The starting design was a 70-residue minibinder whose two helices lay against a mostly helical target, an Ead/Ea22-like family protein.

Target sequence: MSNIDKQALREEFLNMQDHYSDPADRERQEIYIAAEELLDELEAEERRIAEHRKVLISLASVARRYLPDYDEHPEIQAADELLESAAGIKVKGE

Starting design: MSEEIEEKKRALLEALLAFADAQLKILEIIQNRFRSQGGASPSSPEVEKELKEARKKIKEVIKELKEMLR

The predicted pose of the binder on its target:
């Protein structure tokens, strides 16, 4: 997964918002405000995804307690491969 | 923002959904083993409660992931 430098981008948007107090520049200011709102929404969504991932990982430890071969099951291996692919970690051929 | 970011987000959500579905199947296997070994089995009320709560939480995560994918 590509990792955008969100902090640097946010600082640029805030700097542009502060420098445009002139009414003629209001349209550009509105664009930068909307861009910051979109960045906030992206960050909130990423936090929700991470929270769900944490819950599933903690529940995997419950399953491992009662099924020692949990990690050998094909359904779990397939899901782990999908997660590695979605996270941007490329897996060499098997 | 970009179409590429949206595609990566969707792939991650689908991967998490597949993970949750796989965990449900594993929990069913565990519960079936306890049921088939009844009698002097080491199954306890605390173990059954833990497995039931884990299934409930997984189903809630599945519901929320599906809503995020819509």
């Amino acid at each position: 997964m590509s990792n955008i430098d969100k902090q640097a981008l946010r600082e640029e948007f805030l700097n542009m918002q502060d420098h445009y107090s002139d009414p003629a520049d209001r349209e550009r200011q509105e664009i930068y405000i909307a861009a910051e709102e979109l960045l906030d929404e992206l960050e909130a969504e990423e936090r929700r995804i991470a929270e769900h991932r944490k819950v599933l990982i903690s529940l995997a430890s419950v399953a491992r307690r009662y099924l020692p071969d949990y990690d050998e099951h094909p359904e779990i291996q397939a899901a782990d491969e999908l997660l590695e692919s979605a996270a941007g970690i490329k897996v060499k051929g098997e | 923002m970009s179409e590429e970011i949206e595609e990566k987000k969707r792939a991650l959500l689908e991967a998490l959904l597949a993970f949750a579905d796989a965990q449900l199947k594993i929990l069913e296997i565990i519960q079936n083993r306890f049921r088939s070994q009844g009698g002097a089995s080491p199954s306890s009320p605390e173990v059954e409660k833990e497995l039931k709560e884990a299934r409930k939480k997984i189903k809630e995560v599945i519901k929320e992931l599906k809503e995020m994918l819509r």

The binder's first helix ran along nonpolar target residues including Ile49, Leu56, Ile76 and Leu83, while its second lay over target His52, Leu59 and Tyr66. All structures and changes in binding described here were computed, not measured.

The first mutant was Arg33Leu + Val47Ile, and the predicted verdict was a greatly impaired binder. Arg33 had only grazed target Leu67, and Val47 had rested on target Tyr66. The mutant had no reliable placement on the target, which these modest contacts did not explain.

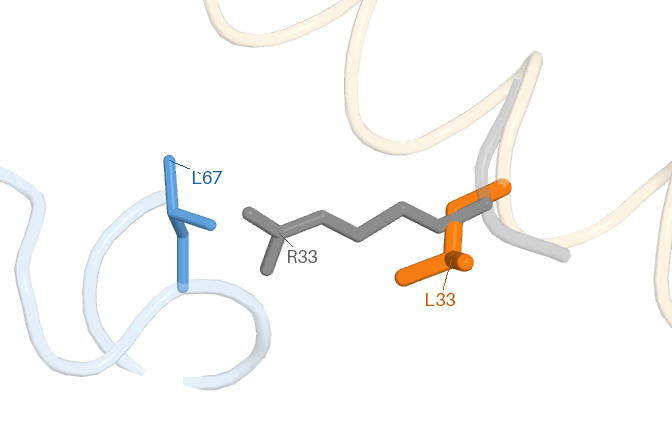
Arg33Leu by target Leu67, overlaid on the parent's pose, with the old side chain gray, the new one orange and target residues blue. The close-ups each come from a single predicted structure, whose polar contacts are dashed; the text counts only contacts that most of the models share.

If Leu16Phe + Phe19Ala was made, the binder was expected to bind worse. Phe16 kept leucine's contacts with target Arg53, Leu56 and Leu83 and added Ile49. Ala19 held target Leu83 but lost Leu56 and Ala79. Binder Ala20 and Val61 also left target Leu56, suggesting that moving the ring loosened this nonpolar patch.

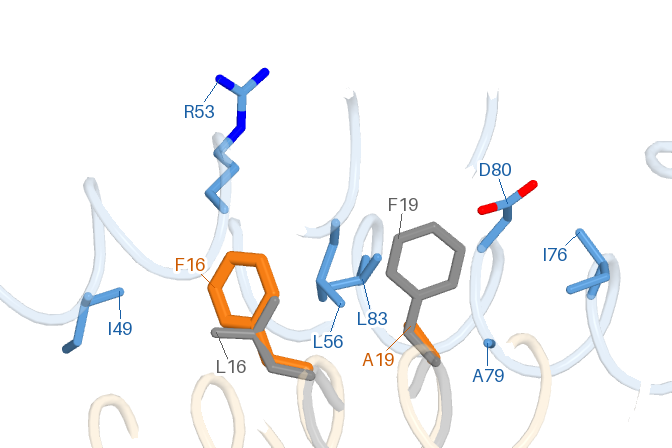
Leu16Phe + Phe19Ala among target Ile49, Arg53, Leu56, Ala79 and Leu83.

Within the binder, Phe19Met + Glu50Lys sharply decreased predicted affinity, leaving no dependable pose. Glu50 had formed a salt bridge with target Arg65 and a hydrogen bond with target Tyr66. Lysine may have been repelled by that arginine, though the loss of the Phe19 ring could also have mattered.

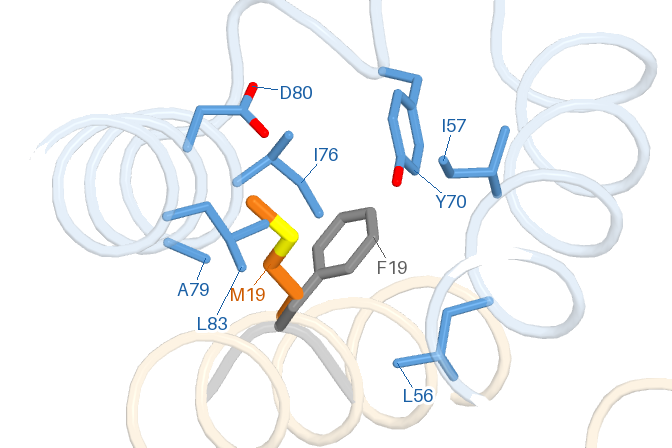
Phe19Met overlaid on the parent's pose, near target Leu56, Ala79 and Leu83.

With Phe19Tyr + Phe34Arg in place, modelled binding was about the same as for the parent sequence. Tyr19 kept target Leu56 and Ala79, traded Leu83 for Ile76, and hydrogen-bonded to Tyr70. Arg34 lost phenylalanine's packing on target Tyr66, so gains and losses may have cancelled.

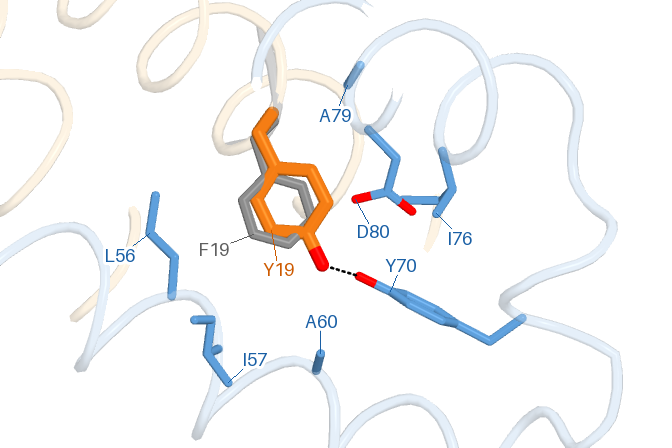
Phe19Tyr near target Leu56, Tyr70, Ile76 and Ala79.

For Leu16Ala + Arg33Ile, the computed verdict was a severely impaired binder, with no trustworthy pose. Alanine was probably too short to fill Leu16's place against target Arg53, Leu56 and Leu83, although the swap at the peripheral Arg33 could not be cleared.

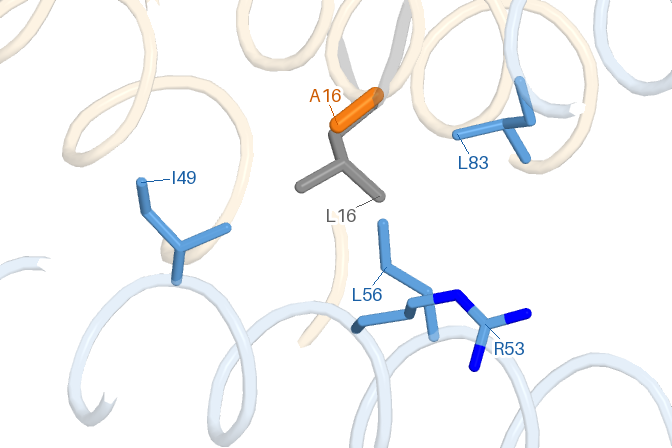
Leu16Ala overlaid on the parent's pose, among target Ile49, Arg53, Leu56 and Leu83.

Given Ile5Met + Leu12Met, the binder was predicted to bind better, and this mutant became the parent sequence. Met5 kept target Leu42 but left Ile4, while Met12 kept target Ala86 and exchanged Ile49 for Ala87. Flexible, unbranched side chains may have fitted this end of the interface more comfortably, but neither swap was tested alone.

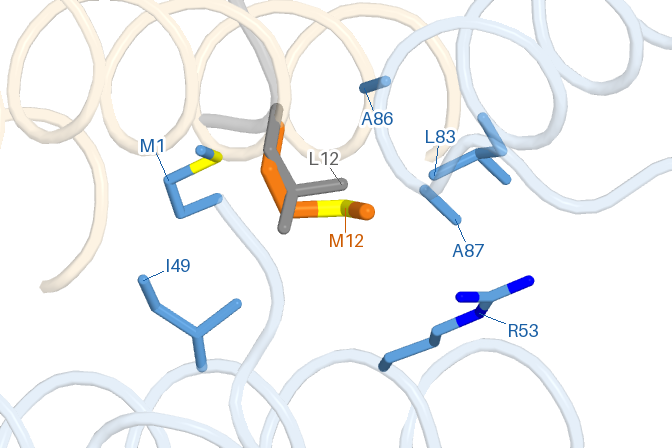
Leu12Met near target Ile49, Leu83, Ala86 and Ala87.

Met5Phe + Gln23Arg greatly lowered predicted affinity, and no convincing complex emerged. Met5 had packed on target Leu42, and Gln23 had lain against target Leu56 and hydrogen-bonded to its backbone. A rigid ring at the former site or a long, charged side chain at the latter may have been hard to accommodate.

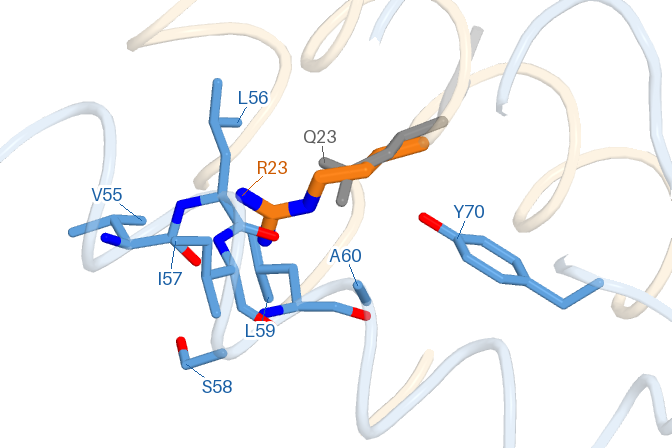
Gln23Arg overlaid on the parent's pose, near target Leu56, Leu59, Ala60 and Tyr70.

With Lys9Asp + Leu16Ala, computed binding was far weaker than for the parent sequence. Lys9's salt bridge to target Glu45 gave way to a negative charge close to both Glu45 and Glu46. Ala16 only brushed target Leu56 and Leu83. Charge repulsion and lost packing were both plausible causes.

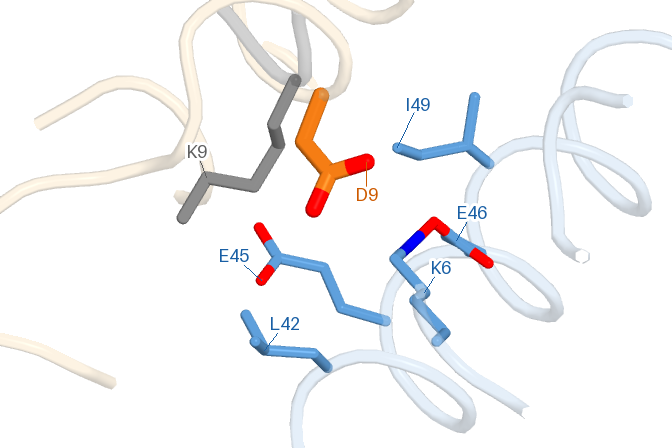
Lys9Asp beside target Glu45 and Glu46.

The predicted verdict on Ala18Val + Val47Glu was an improved binder, and both swaps were carried forward. Ala18 had scarcely reached target Ala79 and Leu82, whereas the larger valine packed on both, plausibly filling a gap. Glu47 stayed on target Tyr66, and binder Glu50 also packed against that ring.

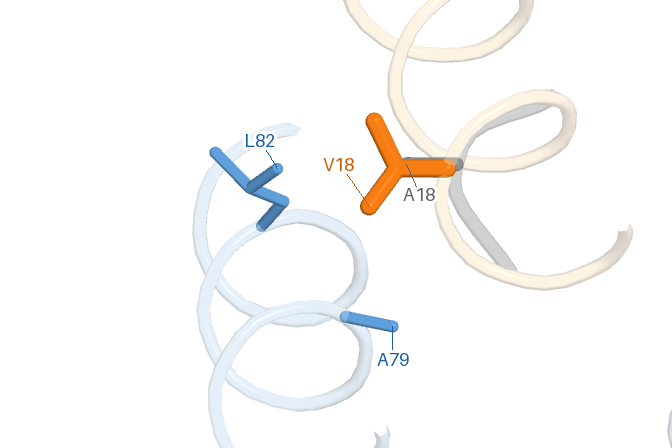
Ala18Val facing target Ala79 and Leu82.

If Arg33Pro + Glu64Asp was introduced, the binder was expected to bind about equally well. Pro33 gave up faint contacts with target Tyr66 and Leu67. The shorter Asp64 still touched target His52 but lost its hydrogen bond, which thus appeared dispensable. The parent sequence was retained.

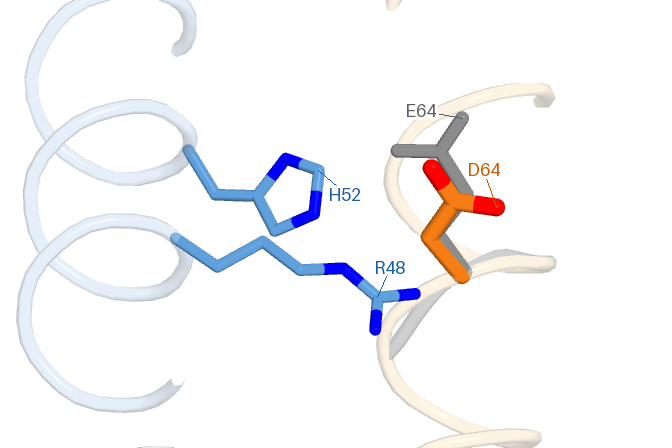
Glu64Asp near target Arg48 and His52.

Leu16Phe + Ile26Val cut predicted affinity sharply. Phe16 again added target Ile49, and binder Ala20 again came off target Leu56. Val26 kept target Leu67, Tyr70 and Ile76 but lost His73, while binder Ile30 left target Ala63. Extra bulk at one site and too little at the other may have disturbed the seating of the helix.

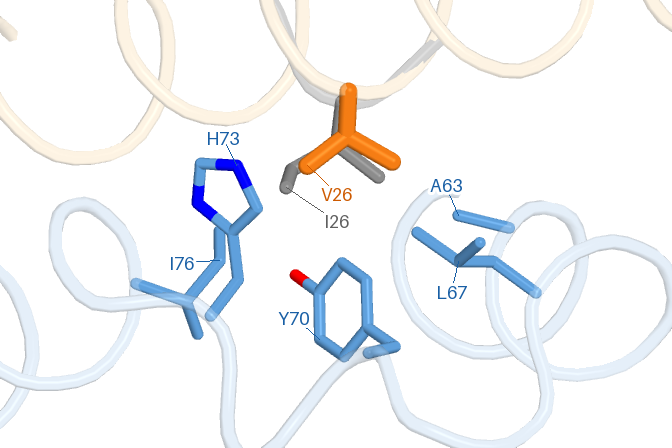
Ile26Val among target Leu67, Tyr70, His73 and Ile76.

With Glu7Pro + Glu47Ala, modelled binding roughly matched that of the parent sequence. Position 7 had no lasting target contact before or after. Ala47 still reached target Tyr66, suggesting that the glutamate's charge was not essential.

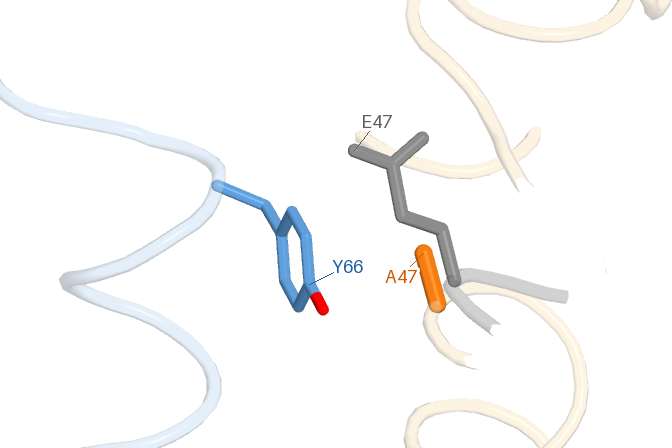
Glu47Ala beside target Tyr66.

For Met12Trp + Gln23Met, the computed verdict was an impaired binder. Trp12 added target Arg53 and Leu83 to Ala86 and Ala87. Met23 moved from target Leu56 to Leu59 and Ala60, giving up the backbone hydrogen bond. Broader contact did not mean a better fit, perhaps because tryptophan crowded its site.

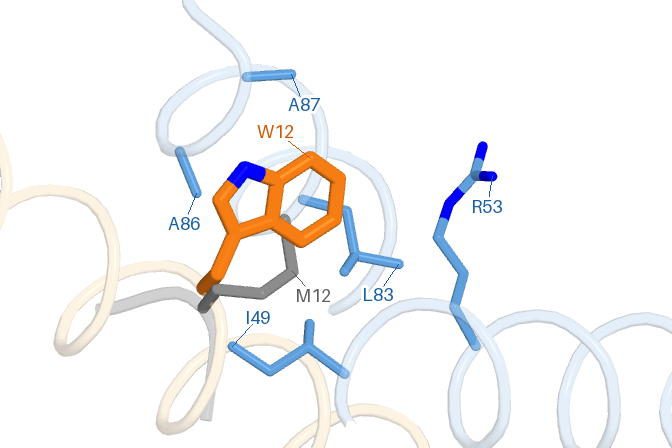
Met12Trp among target Arg53, Leu83, Ala86 and Ala87.

Once Leu13Met + Ile30Phe was made, the binder was predicted to bind worse. Met13 packed on target Ile49 as leucine had. Phe30 kept target Tyr66 and Leu67 but lost Ala63, while binder Ile26 left target Tyr70 and binder Phe34 left target Tyr66. The ring may have displaced its neighbors.

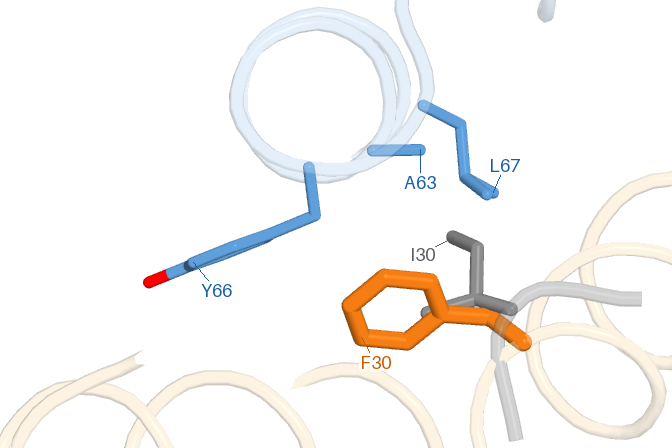
Ile30Phe against target Ala63, Tyr66 and Leu67.

Met12Glu + Gln23Ile left predicted affinity essentially unchanged. Glu12 lost target Ala86 but touched Ile49 and formed a salt bridge with Arg53. Ile23 replaced the backbone hydrogen bond with packing across target Leu56, Leu59 and Ala60. Both sites seemed able to trade between polar and nonpolar contacts.

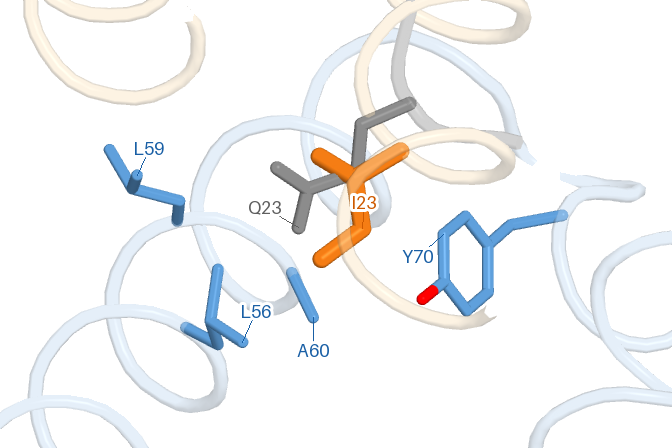
Gln23Ile near target Leu56, Leu59 and Ala60.

With Glu47Phe + Val61Gly, binding was predicted to be far weaker than for the parent sequence, and the pose was uncertain. Val61 had packed on target His52 and Leu56. Glycine offers no side chain and tends to destabilize helices, though a ring at position 47 might also have crowded target Tyr66.

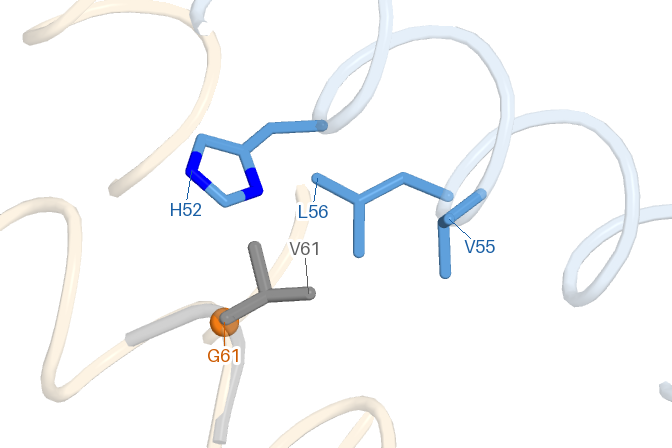
Val61Gly overlaid on the parent's pose, near target His52, Val55 and Leu56.

The modelled verdict on Val18Phe + Leu65Gln was a badly impaired binder that lacked a credible pose. Phenylalanine may have overfilled valine's space against target Ala79 and Leu82, or polar glutamine may have been a poor substitute for leucine on target His52.

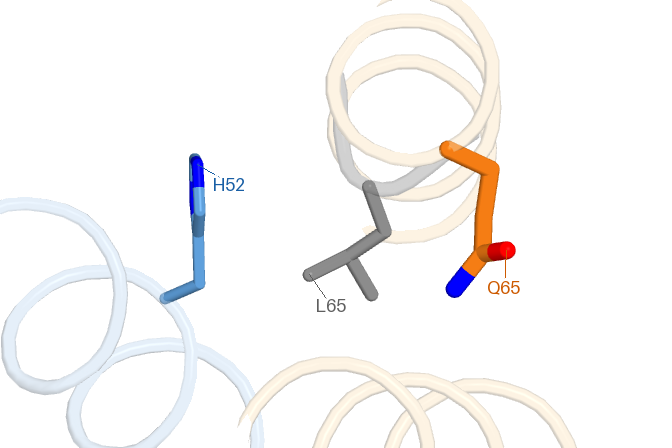
Leu65Gln overlaid on the parent's pose, beside target His52.

If Lys9Asn + Leu27Phe was made, the binder was expected to bind better, and this mutant became the parent sequence. Asn9 replaced the salt bridge with hydrogen bonds to target Glu45 and the backbone of target Leu42. Leu27 had made no stable target contact, but Phe27 reached target Val62 and Ala63. Either the neutral hydrogen bonding or the added nonpolar packing could have been responsible.

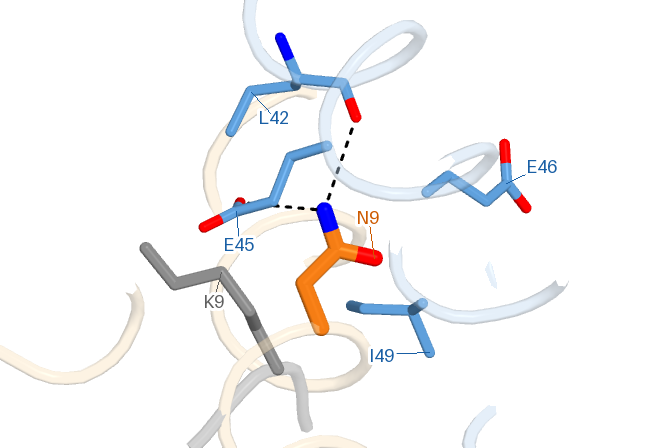
Lys9Asn near target Leu42, Glu45, Glu46 and Ile49.

Gln23Leu + Glu47Leu did not appreciably alter predicted affinity and was not kept. Gln23 had hydrogen-bonded to target Tyr70 and the Leu56 backbone, whereas Leu23 packed on both residues and on target Ala60, perhaps compensating. Leu47 stayed on target Tyr66.

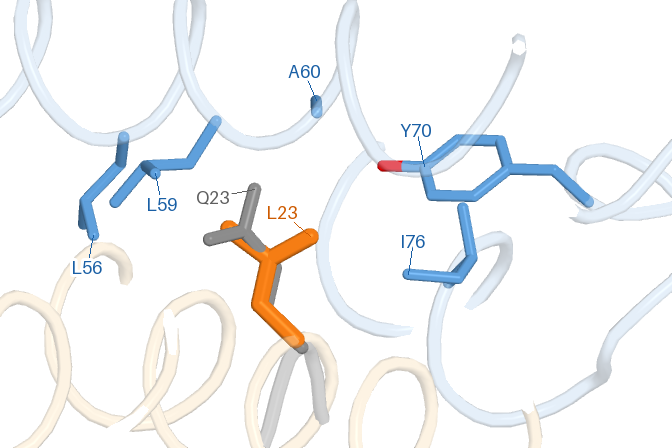
Gln23Leu among target Leu56, Ala60 and Tyr70.

The best design overall carried Ile5Met + Lys9Asn + Leu12Met + Ala18Val + Leu27Phe + Val47Glu. It was predicted to bind far better than the starting design, with a confidently modelled interface.

Final design: MSEEMEEKNRAMLEALLVFADAQLKIFEIIQNRFRSQGGASPSSPEEEKELKEARKKIKEVIKELKEMLR

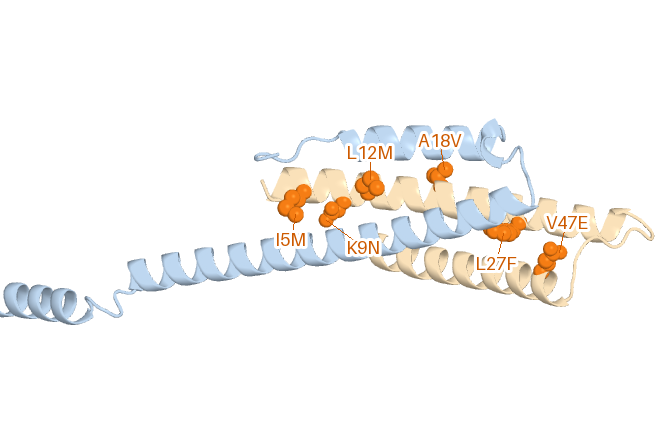
The whole final complex, with the target pale blue, the binder pale orange and side chains that differ from the start as orange spheres.

The predictions favored a closely fitted nonpolar face on the binder's first helix. This meant Leu16 against target Ile49, Arg53 and Leu83, an aromatic residue at 19 on target Leu56 and Ala79, and Ile26 and Ile30 around target Leu67. The improved mutants added methionines at 5 and 12, Val18 on target Ala79 and Leu82, Phe27 on target Val62 and Ala63, and neutral Asn9 beside target Glu45. On the second helix, they retained Glu50 opposite target Arg65 and Tyr66, and Val61 and Leu65 on target His52. Position 23 tolerated glutamine, isoleucine or leucine, and position 47 glutamate, alanine or leucine.

Because swaps came in pairs, the things to avoid were inferred rather than isolated. The predictions disfavored like charges facing target Glu45 or Arg65, alanine or phenylalanine at binder position 16, and arginine at 23. They also went against mutants with smaller side chains at 19, 26 or 61, glutamine at 65, or bulky rings at 5, 12, 18, 30 or 47.